# Substitutions in an antibody Fv modelled against a Nocardia helix-turn-helix protein

Target sequence: MTDDEPTTPATAVHHDQRRDVLTPARLVDKHGEYGQYGFTLGTLAYWRHIGYGPASFTLGRRVFYRRTDVEKWITEQEERTRRGGTAAA

Starting Fv: VH: EVQLVQSGAEVKKPGESLKISCKGSGYTFTDYAIGWVRQMPGKGLEWMGIIFPEDSIPRYSPSFQGQVTISADKSITTAYLQWSSLKASDTAMYYCARAVFTERGNTMDLWGQGTLVTVSS VL: DIVMTQTPLSSPVTLGQPASISCRSSQSLVNKQGVNQLSWLQQRPGQPPRLLIYEASTRASGVPDRFSGSGAGTDFTLKISRVEAEDVGVYYCMQTMQLPFTFGGGTKVEIK

Folding the sequences together gives this model.
Amino acid sequence: MTDDEPTTPATAVHHDQRRDVLTPARLVDKHGEYGQYGFTLGTLAYWRHIGYGPASFTLGRRVFYRRTDVEKWITEQEERTRRGGTAAA
Amino acid sequence: EVQLVQSGAEVKKPGESLKISCKGSGYTFTDYAIGWVRQMPGKGLEWMGIIFPEDSIPRYSPSFQGQVTISADKSITTAYLQWSSLKASDTAMYYCARAVFTERGNTMDLWGQGTLVTVSS
Amino acid sequence: DIVMTQTPLSSPVTLGQPASISCRSSQSLVNKQGVNQLSWLQQRPGQPPRLLIYEASTRASGVPDRFSGSGAGTDFTLKISRVEAEDVGVYYCMQTMQLPFTFGGGTKVEIK
């Protein structure tokens, strides 16, 4: 995925996003910042296998997620499944 | 003890509906997928489809898409295989199996005892 | 779909002698981690399948060391170093590289 796009003059924005790289272990940590979502290593591996869930990438044999991709996916799930409670707008 | 226990043998007539079950126990049910495998009399194994109970989205082999429904109820740690209208050609042994997905790889490591379904006039 | 081709169809063996089963896939089974997504299952008469080998060569818990798996990419082999009476049954290779998972046609091992 990221190998198809050369680093561009927007390095400041791209550089900030690259600093927020997560491992599957960090996502499933029940005491971590995503613990409330109940991710498990098995679920994440299955999702990667079938092309579902947050976008991921590999460096060598290790799997990583960009924080922005995880947050995007979570937001998309919220929007797709939202019921009631629509704020007045 | 870690096991998958399937519902008992069924004898049915063509056109009838059927739902067979696979109950997982002794492990965290939502950490693994459940796959269904058909074995026709005297034949080999055929993978039918899979469900990960946590996301509840079944995925089917092309040969079985639209022919069966796979579902799960995580509150009772049970997966299901269901036909709306059985045919004589559905006569087979049906196995559920736990599918393990890890960063190294995948396999099916725990198998139920099988449910024999016989469909005859 | 990945086609799995298994040979021989039947393998009659003398008790205590070795047996060898071949499995070929239509595509490489090596994943991005460099691990072969190939398992071997044993099905004894009247019983459900049982996992013997995963990742091409790793024995599952409780599987005797007379069972060994080897091979990589598209060519894999299951060997039984000394066949015992309890080894009678049908053996299947199974690829788990991609959905749908697929099986070889099976090899019947029997005592002659």

The target is a helix-turn-helix protein from Nocardia, or possibly one domain of it. The site comprises helical residues P24, L41 to T43 and A45 to I50, strand residues T58 and V63, and loop residues including Y52 and R61. All structures and binding outcomes here are computed predictions, and none has been measured.

Binder residues are labelled heavy or light, and all others belong to the target. Numbering is sequential along each chain. Each mutant is built on the best design so far, initially the starting Fv, which cannot be placed reliably on the target.

## Heavy F52M and D55V

In CDR-H2, methionine replaces the ring of heavy F52 and valine replaces acidic heavy D55; the original contacts are unknown. Under these substitutions, predicted affinity holds roughly steady. The binding mode stays unresolved, and neither is kept.

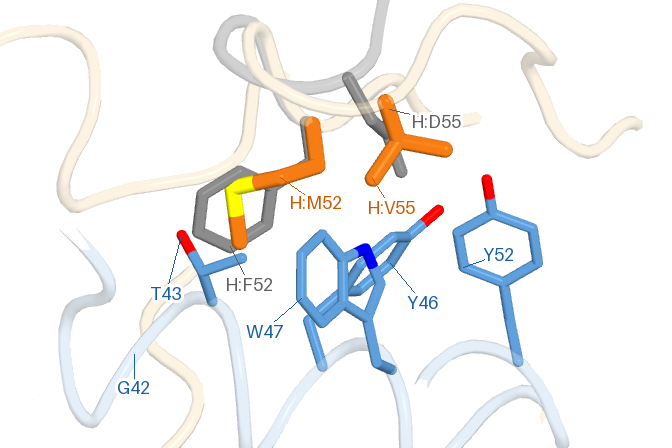
Heavy F52M and D55V with target T43, Y46, W47 and Y52, showing old side chains in gray, new ones in orange and target residues in blue. Here and below, any dashes link polar atoms that lie close in one sampled model; a bond that most other predictions lack is treated as absent in the text.

## Light L99R

Light L99, a CDR-L3 leucine with no assignable partner, becomes a positively charged arginine. This yields a binder expected to grip the target less firmly than the starting Fv. The position may prefer a hydrophobic side chain, although no dependable pose supports that inference.

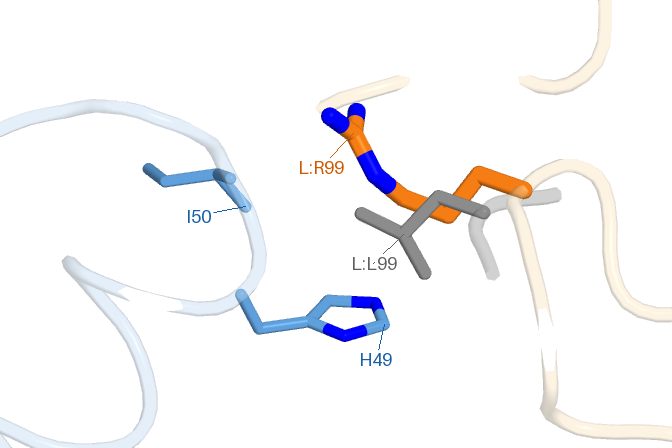
Light L99R beside target H49 and I50.

## Heavy I57L and light Q33S

These substitutions move a side-chain branch in CDR-H2 and shorten a polar residue in CDR-L1. The mutant is predicted to underperform the starting Fv. Contacts are uncertain before and after, leaving the loss unexplained.

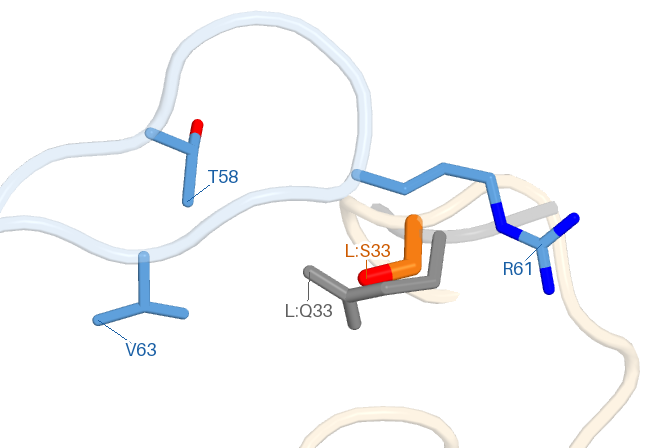
Light Q33S with target T58, R61 and V63.

## Heavy E103D

Heavy E103 in CDR-H3, whose partners are undetermined, loses one methylene but keeps its charge. The computed effect on binding is about neutral. Docking remains ambiguous, so this says little about the preferred length, and glutamate stays.

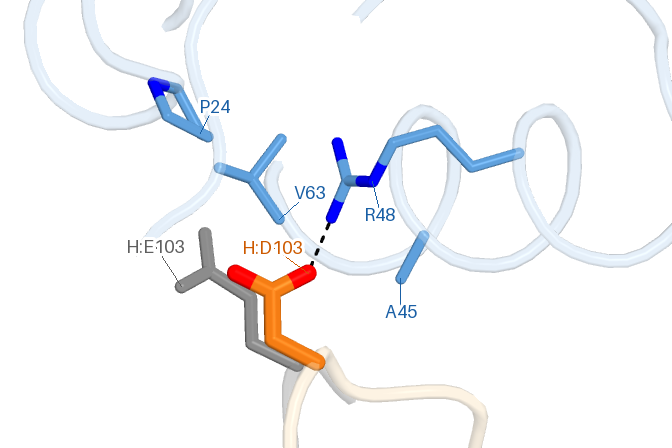
Heavy E103D with target P24, A45, R48 and V63.

## Heavy F52Y and R59L

Within CDR-H2, heavy F52 gains a hydroxyl and heavy R59 trades its charge for a hydrophobic leucine. Under this pair, modelled affinity goes down. Neither complex is defined well enough to show which change is responsible.

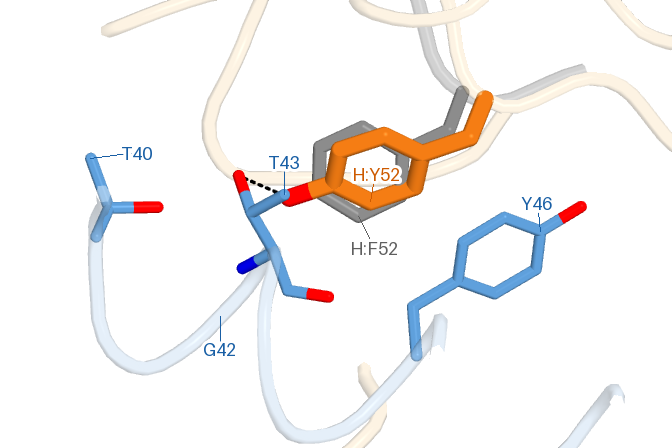
Heavy F52Y with target T40, G42, T43 and Y46.

## Heavy R59I and F101W

Heavy R59 becomes isoleucine, while heavy F101 in CDR-H3 takes the larger ring system of tryptophan. The resulting binder is predicted to hold the target less firmly than the starting Fv. Lost charge or added bulk could contribute, but there are no trustworthy contacts to distinguish them.

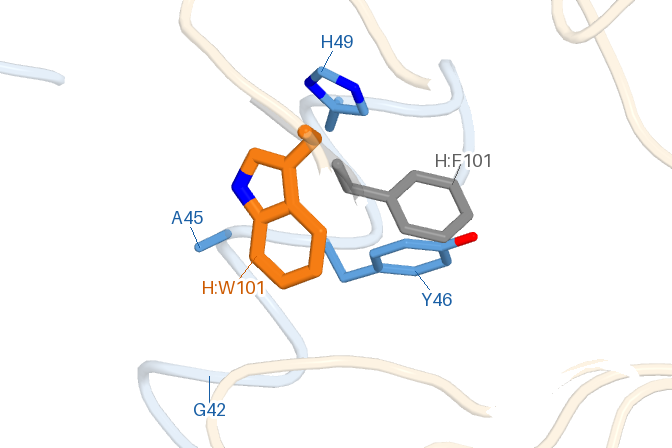
Heavy F101W with target G42, A45, Y46 and H49, the old binder superimposed on the new pose.

## Heavy F52D and E54D with light M97L

Aspartate replaces both a phenylalanine and a glutamate in CDR-H2, and leucine replaces a flexible methionine in CDR-L3. This binder falls behind the starting Fv in predicted binding. Its placement is also uncertain, so a penalty for putting charge at heavy position 52 is only one possibility.

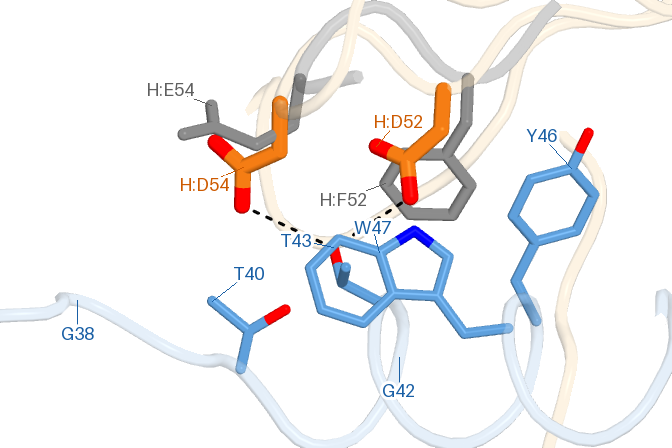
Heavy F52D and E54D with target T40, T43, Y46 and W47.

## Heavy F52L

Heavy F52, still without known partners, alone changes to the smaller, aliphatic leucine. The predicted effect on binding is favorable, and this becomes the best design so far.

A well-defined pose now appears, with heavy L52 lying against target T43, Y46 and W47. Leucine plausibly fits this helical surface better than a rigid phenyl ring while remaining hydrophobic. Methionine brings no such gain, although it is tested only alongside heavy D55V.

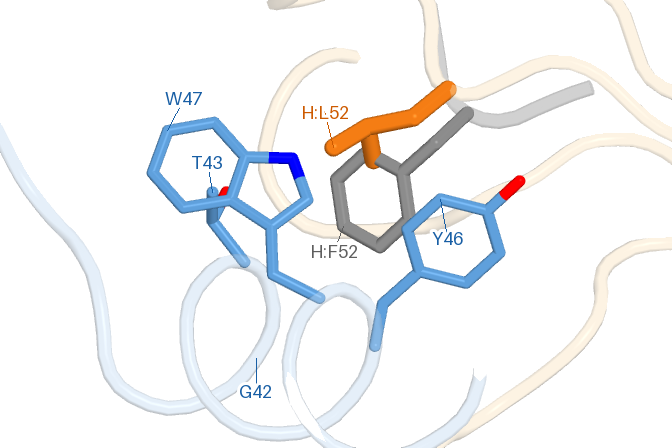
Heavy F52L with target G42, T43, Y46 and W47.

## Heavy I50M and L52Q with light Q33L

In CDR-H2, heavy I50 grazes target Y46, and heavy L52 rests on T43, Y46 and W47. Light Q33 lies against target R61 and forms a backbone hydrogen bond with it. When they become methionine, glutamine and leucine, respectively, predicted affinity drops.

The pose is no longer reliable. A polar amide may suit the aromatic patch less well than leucine, but the three effects cannot be separated.

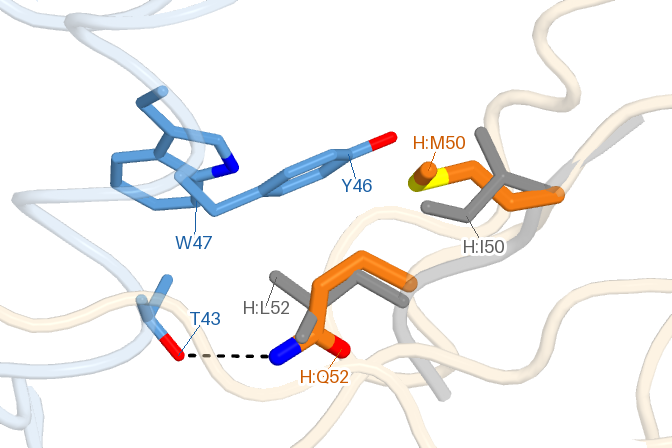
Heavy L52Q and I50M with target T43, Y46 and W47.

## Heavy I57W and F101M

Heavy I57, which contacts target Y52, grows to tryptophan, while heavy F101, which covers target A45, Y46 and H49, becomes methionine. The pair yields a binder expected to grip far less firmly than the best design so far.

The model cannot settle on a binding mode. Crowding near target Y52 and loss of a flat ring against the helix are both plausible causes.

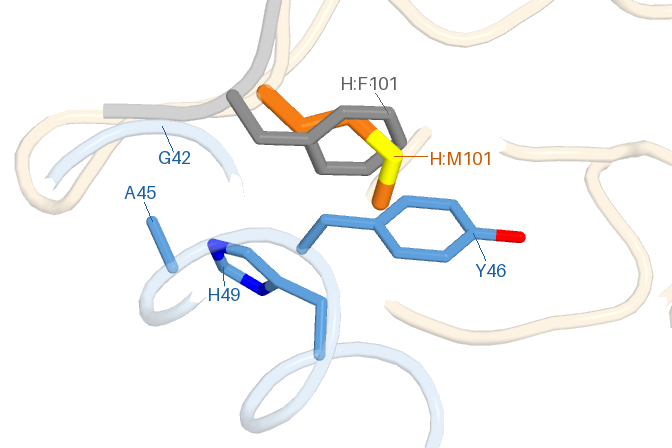
Heavy F101M with target G42, A45, Y46 and H49.

## Heavy E54R and P58S with light M97V

In CDR-H2, heavy E54 only brushes target T43, and heavy P58 has no consistent contact. Light M97 sits at the edge of target H49. With arginine, serine and valine in their respective places, the mutant is predicted to outbind the best design so far by a wide margin, and all three are carried forward.

Heavy R54 packs against and hydrogen-bonds to target T43, heavy S58 grazes Y46, and light V97 makes a backbone hydrogen bond to H49. Elsewhere, heavy L52 and heavy I57 gain backbone hydrogen bonds to target Y46, and light L99 settles against H49. Arginine's reach and hydrogen-bond donors suit a threonine hydroxyl, and the wider gains suggest closer seating along the helix, but no single substitution can be credited.

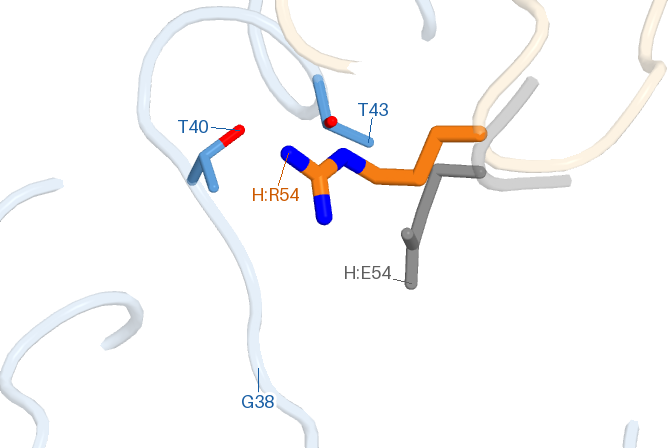
Heavy E54R with target G38, T40 and T43.

## Light Q98H and F101D

In CDR-L3, light Q98 skims target H49 and light F101 packs against it; they become histidine and aspartate. The modelled effect on binding is favorable, and both join the best design so far.

Each new residue meets target H49 only marginally, and heavy N106 loses its hydrogen bond to that histidine. These contacts do not explain the improvement.

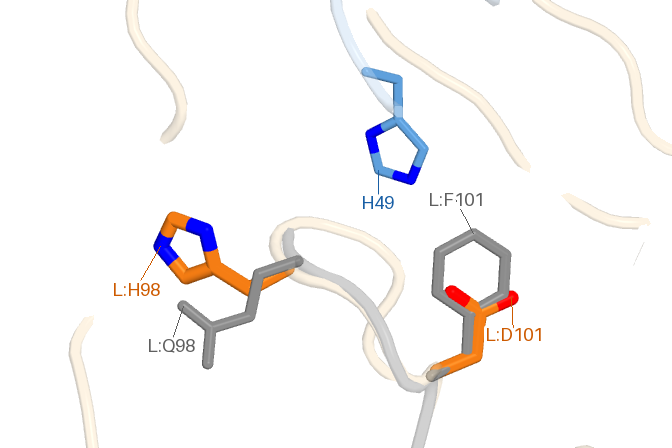
Light F101D and Q98H around target H49.

## Heavy E103L with light Q33Y and G34E

Heavy E103 rests on target P24 and forms a salt bridge with R48. In CDR-L1, light Q33 hydrogen-bonds to the backbone of target R61, which light G34 just reaches. Under substitution to leucine, tyrosine and glutamate, respectively, computed affinity goes down.

Heavy L103 keeps the P24 contact but loses the salt bridge. Light Y33 gives up the backbone bond, instead bonding to target R48 and lying against T58 and V63, while light E34 packs and forms a salt bridge with R61. The new interactions apparently fail to compensate for the original polar pairings.

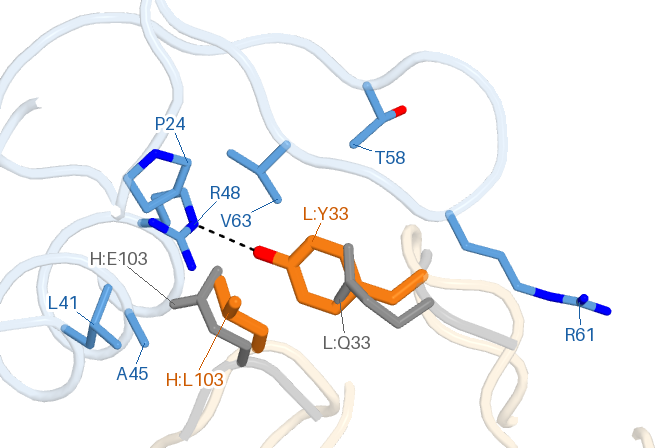
Light Q33Y and heavy E103L with target P24, R48, T58, R61 and V63.

## Heavy I50V and F101N with light Q33Y

Heavy I50 leans on target Y46, heavy F101 spans G42, A45, Y46 and H49, and light Q33 bonds to the R61 backbone. Changing them to valine, asparagine and tyrosine yields a binder predicted to hold the target far less firmly.

Heavy V50 only grazes target Y46 and I50, heavy N101 retains just G42 and Y46, and light Y33 bonds to R48. Heavy L52 exchanges its T43 contact and Y46 hydrogen bond for packing on target I50 and Y52, while heavy D55 switches its hydrogen bond from target W47 to Y52. Reduced hydrophobic cover over the helix may let CDR-H2 slip.

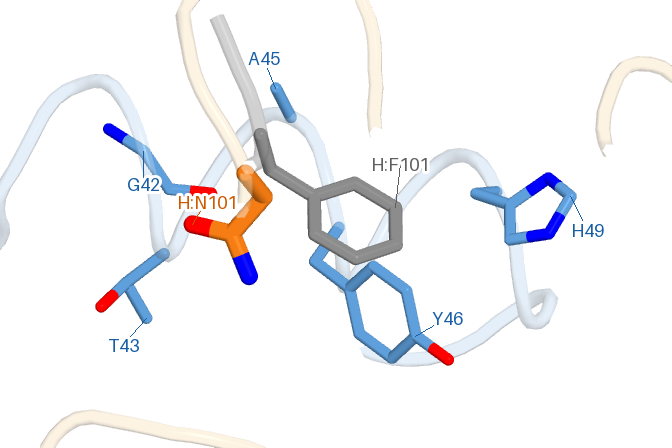
Heavy F101N with target G42, A45, Y46 and H49.

## Heavy I50R

Heavy I50, packed against target Y46, alone becomes arginine. In the prediction, this binder greatly underperforms the best design so far.

Heavy R50 still contacts target Y46 and adds a hydrogen bond to H49, but heavy L52 loses its backbone bond to Y46 and light K32 leaves T58. A long, charged side chain probably disturbs the fit here at a cost that one new bond cannot repay.

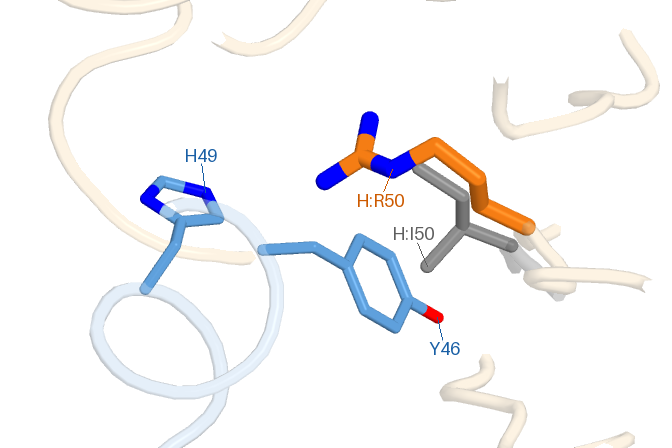
Heavy I50R with target Y46 and H49.

## Heavy L52S and R54D with light L99S

Heavy L52 contacts target T43 and Y46, heavy R54 hydrogen-bonds to T43, and light L99 covers target H49 and I50. Both leucines become serine, and the arginine becomes aspartate. The predicted effect on binding is strongly detrimental.

Heavy S52 keeps the packing and backbone bond at target Y46 but leaves T43, heavy D54 has no stable partner, and light S99 scarcely reaches H49. Heavy I57 also loses target I50, although light D101 gains a bond to H49. The shorter, polar residues probably surrender too much contact along the helix.

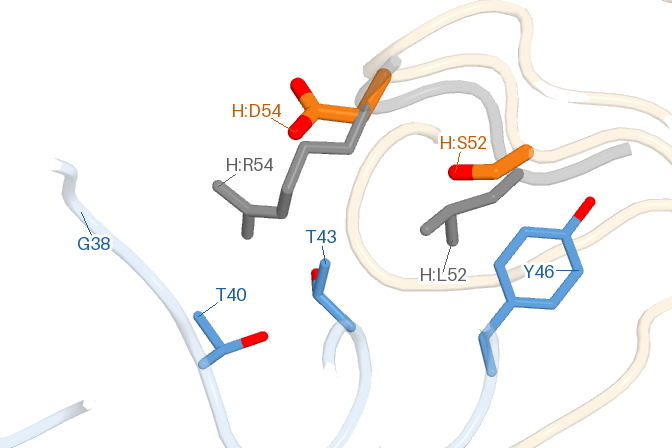
Heavy L52S and R54D with target G38, T40, T43 and Y46.

## Heavy L52D with light L99T and D101Y

Aspartate replaces heavy L52 at target T43 and Y46, and threonine replaces light L99 at target H49 and I50. Light D101, in slight contact with H49, becomes tyrosine. Under these substitutions, expected affinity falls sharply.

Heavy D52 keeps both interactions with target Y46 but loses T43, and light T99 merely brushes H49. Light Y101 packs against and hydrogen-bonds to H49. As in the preceding mutant, a new bond to this histidine appears insufficient when both leucines turn polar.

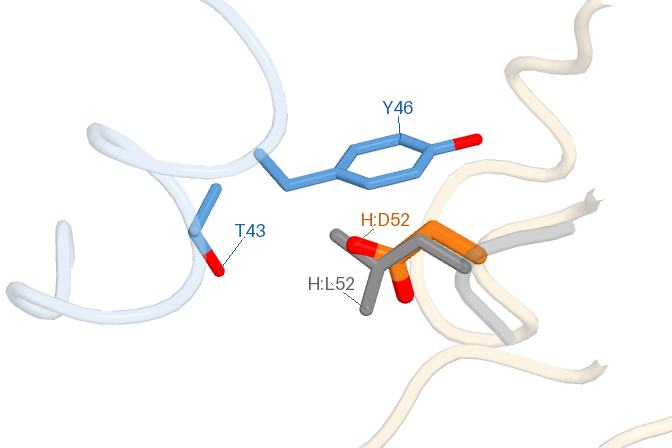
Heavy L52D with target T43 and Y46.

## Heavy L52A

Heavy L52, which packs against target T43 and Y46 and makes a backbone bond to the latter, is trimmed to alanine. The resulting binder is predicted to grip about as firmly as the best design so far, and leucine is retained.

Heavy A52 preserves both Y46 interactions without touching T43, so that contact seems dispensable. The benefit of heavy F52L may therefore come mostly from removing the ring. The losses in the serine and aspartate mutants likewise point to polarity or their accompanying substitutions more than to reduced size.

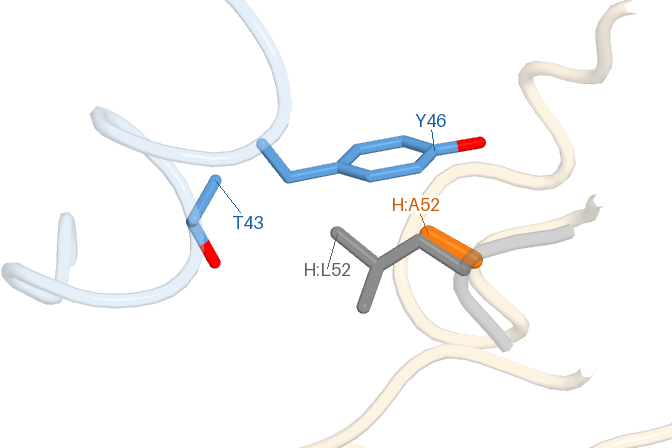
Heavy L52A with target T43 and Y46.

## Heavy F52L, E54R and P58S with light M97V, Q98H and F101D

The best design overall carries these six substitutions. It has a confidently modelled interface and is predicted to bind far better than the starting Fv.

Final Fv: VH: EVQLVQSGAEVKKPGESLKISCKGSGYTFTDYAIGWVRQMPGKGLEWMGIILPRDSISRYSPSFQGQVTISADKSITTAYLQWSSLKASDTAMYYCARAVFTERGNTMDLWGQGTLVTVSS VL: DIVMTQTPLSSPVTLGQPASISCRSSQSLVNKQGVNQLSWLQQRPGQPPRLLIYEASTRASGVPDRFSGSGAGTDFTLKISRVEAEDVGVYYCMQTVHLPDTFGGGTKVEIK

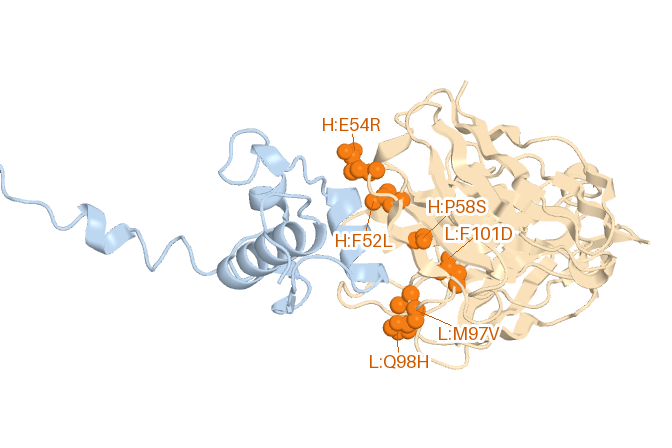
The whole final complex, with the target in pale blue, the binder in pale orange and side chains that differ from the start as orange spheres.

The predictions favor hydrophobic cover over the target helix around Y46, H49 and I50. Heavy A33, heavy I50 and the ring of heavy F101 surround target Y46, which also takes backbone hydrogen bonds from heavy L52 and heavy I57. Heavy position 52 does best with a nonpolar residue of modest size, either leucine or alanine. Aliphatic heavy I57 and light L99 extend the cover across target H49, I50 and Y52.

Around this core, the favored design places polar partners: heavy R54 at target T43, heavy D55 at W47, heavy R59 at the target I50 backbone, acidic heavy E103 at R48, and light Q33 at the R61 backbone. Their individual contributions are not established.

Single substitutions argue against phenylalanine at heavy 52 and arginine at heavy 50 or light 99. Combined substitutions argue, less specifically, against making heavy 52 and light 99 polar, or removing the ring of heavy F101 or the charge of heavy E103. Extra hydrogen bonds bring no net predicted benefit in the mutants that disrupt packing and backbone bonding along the helix.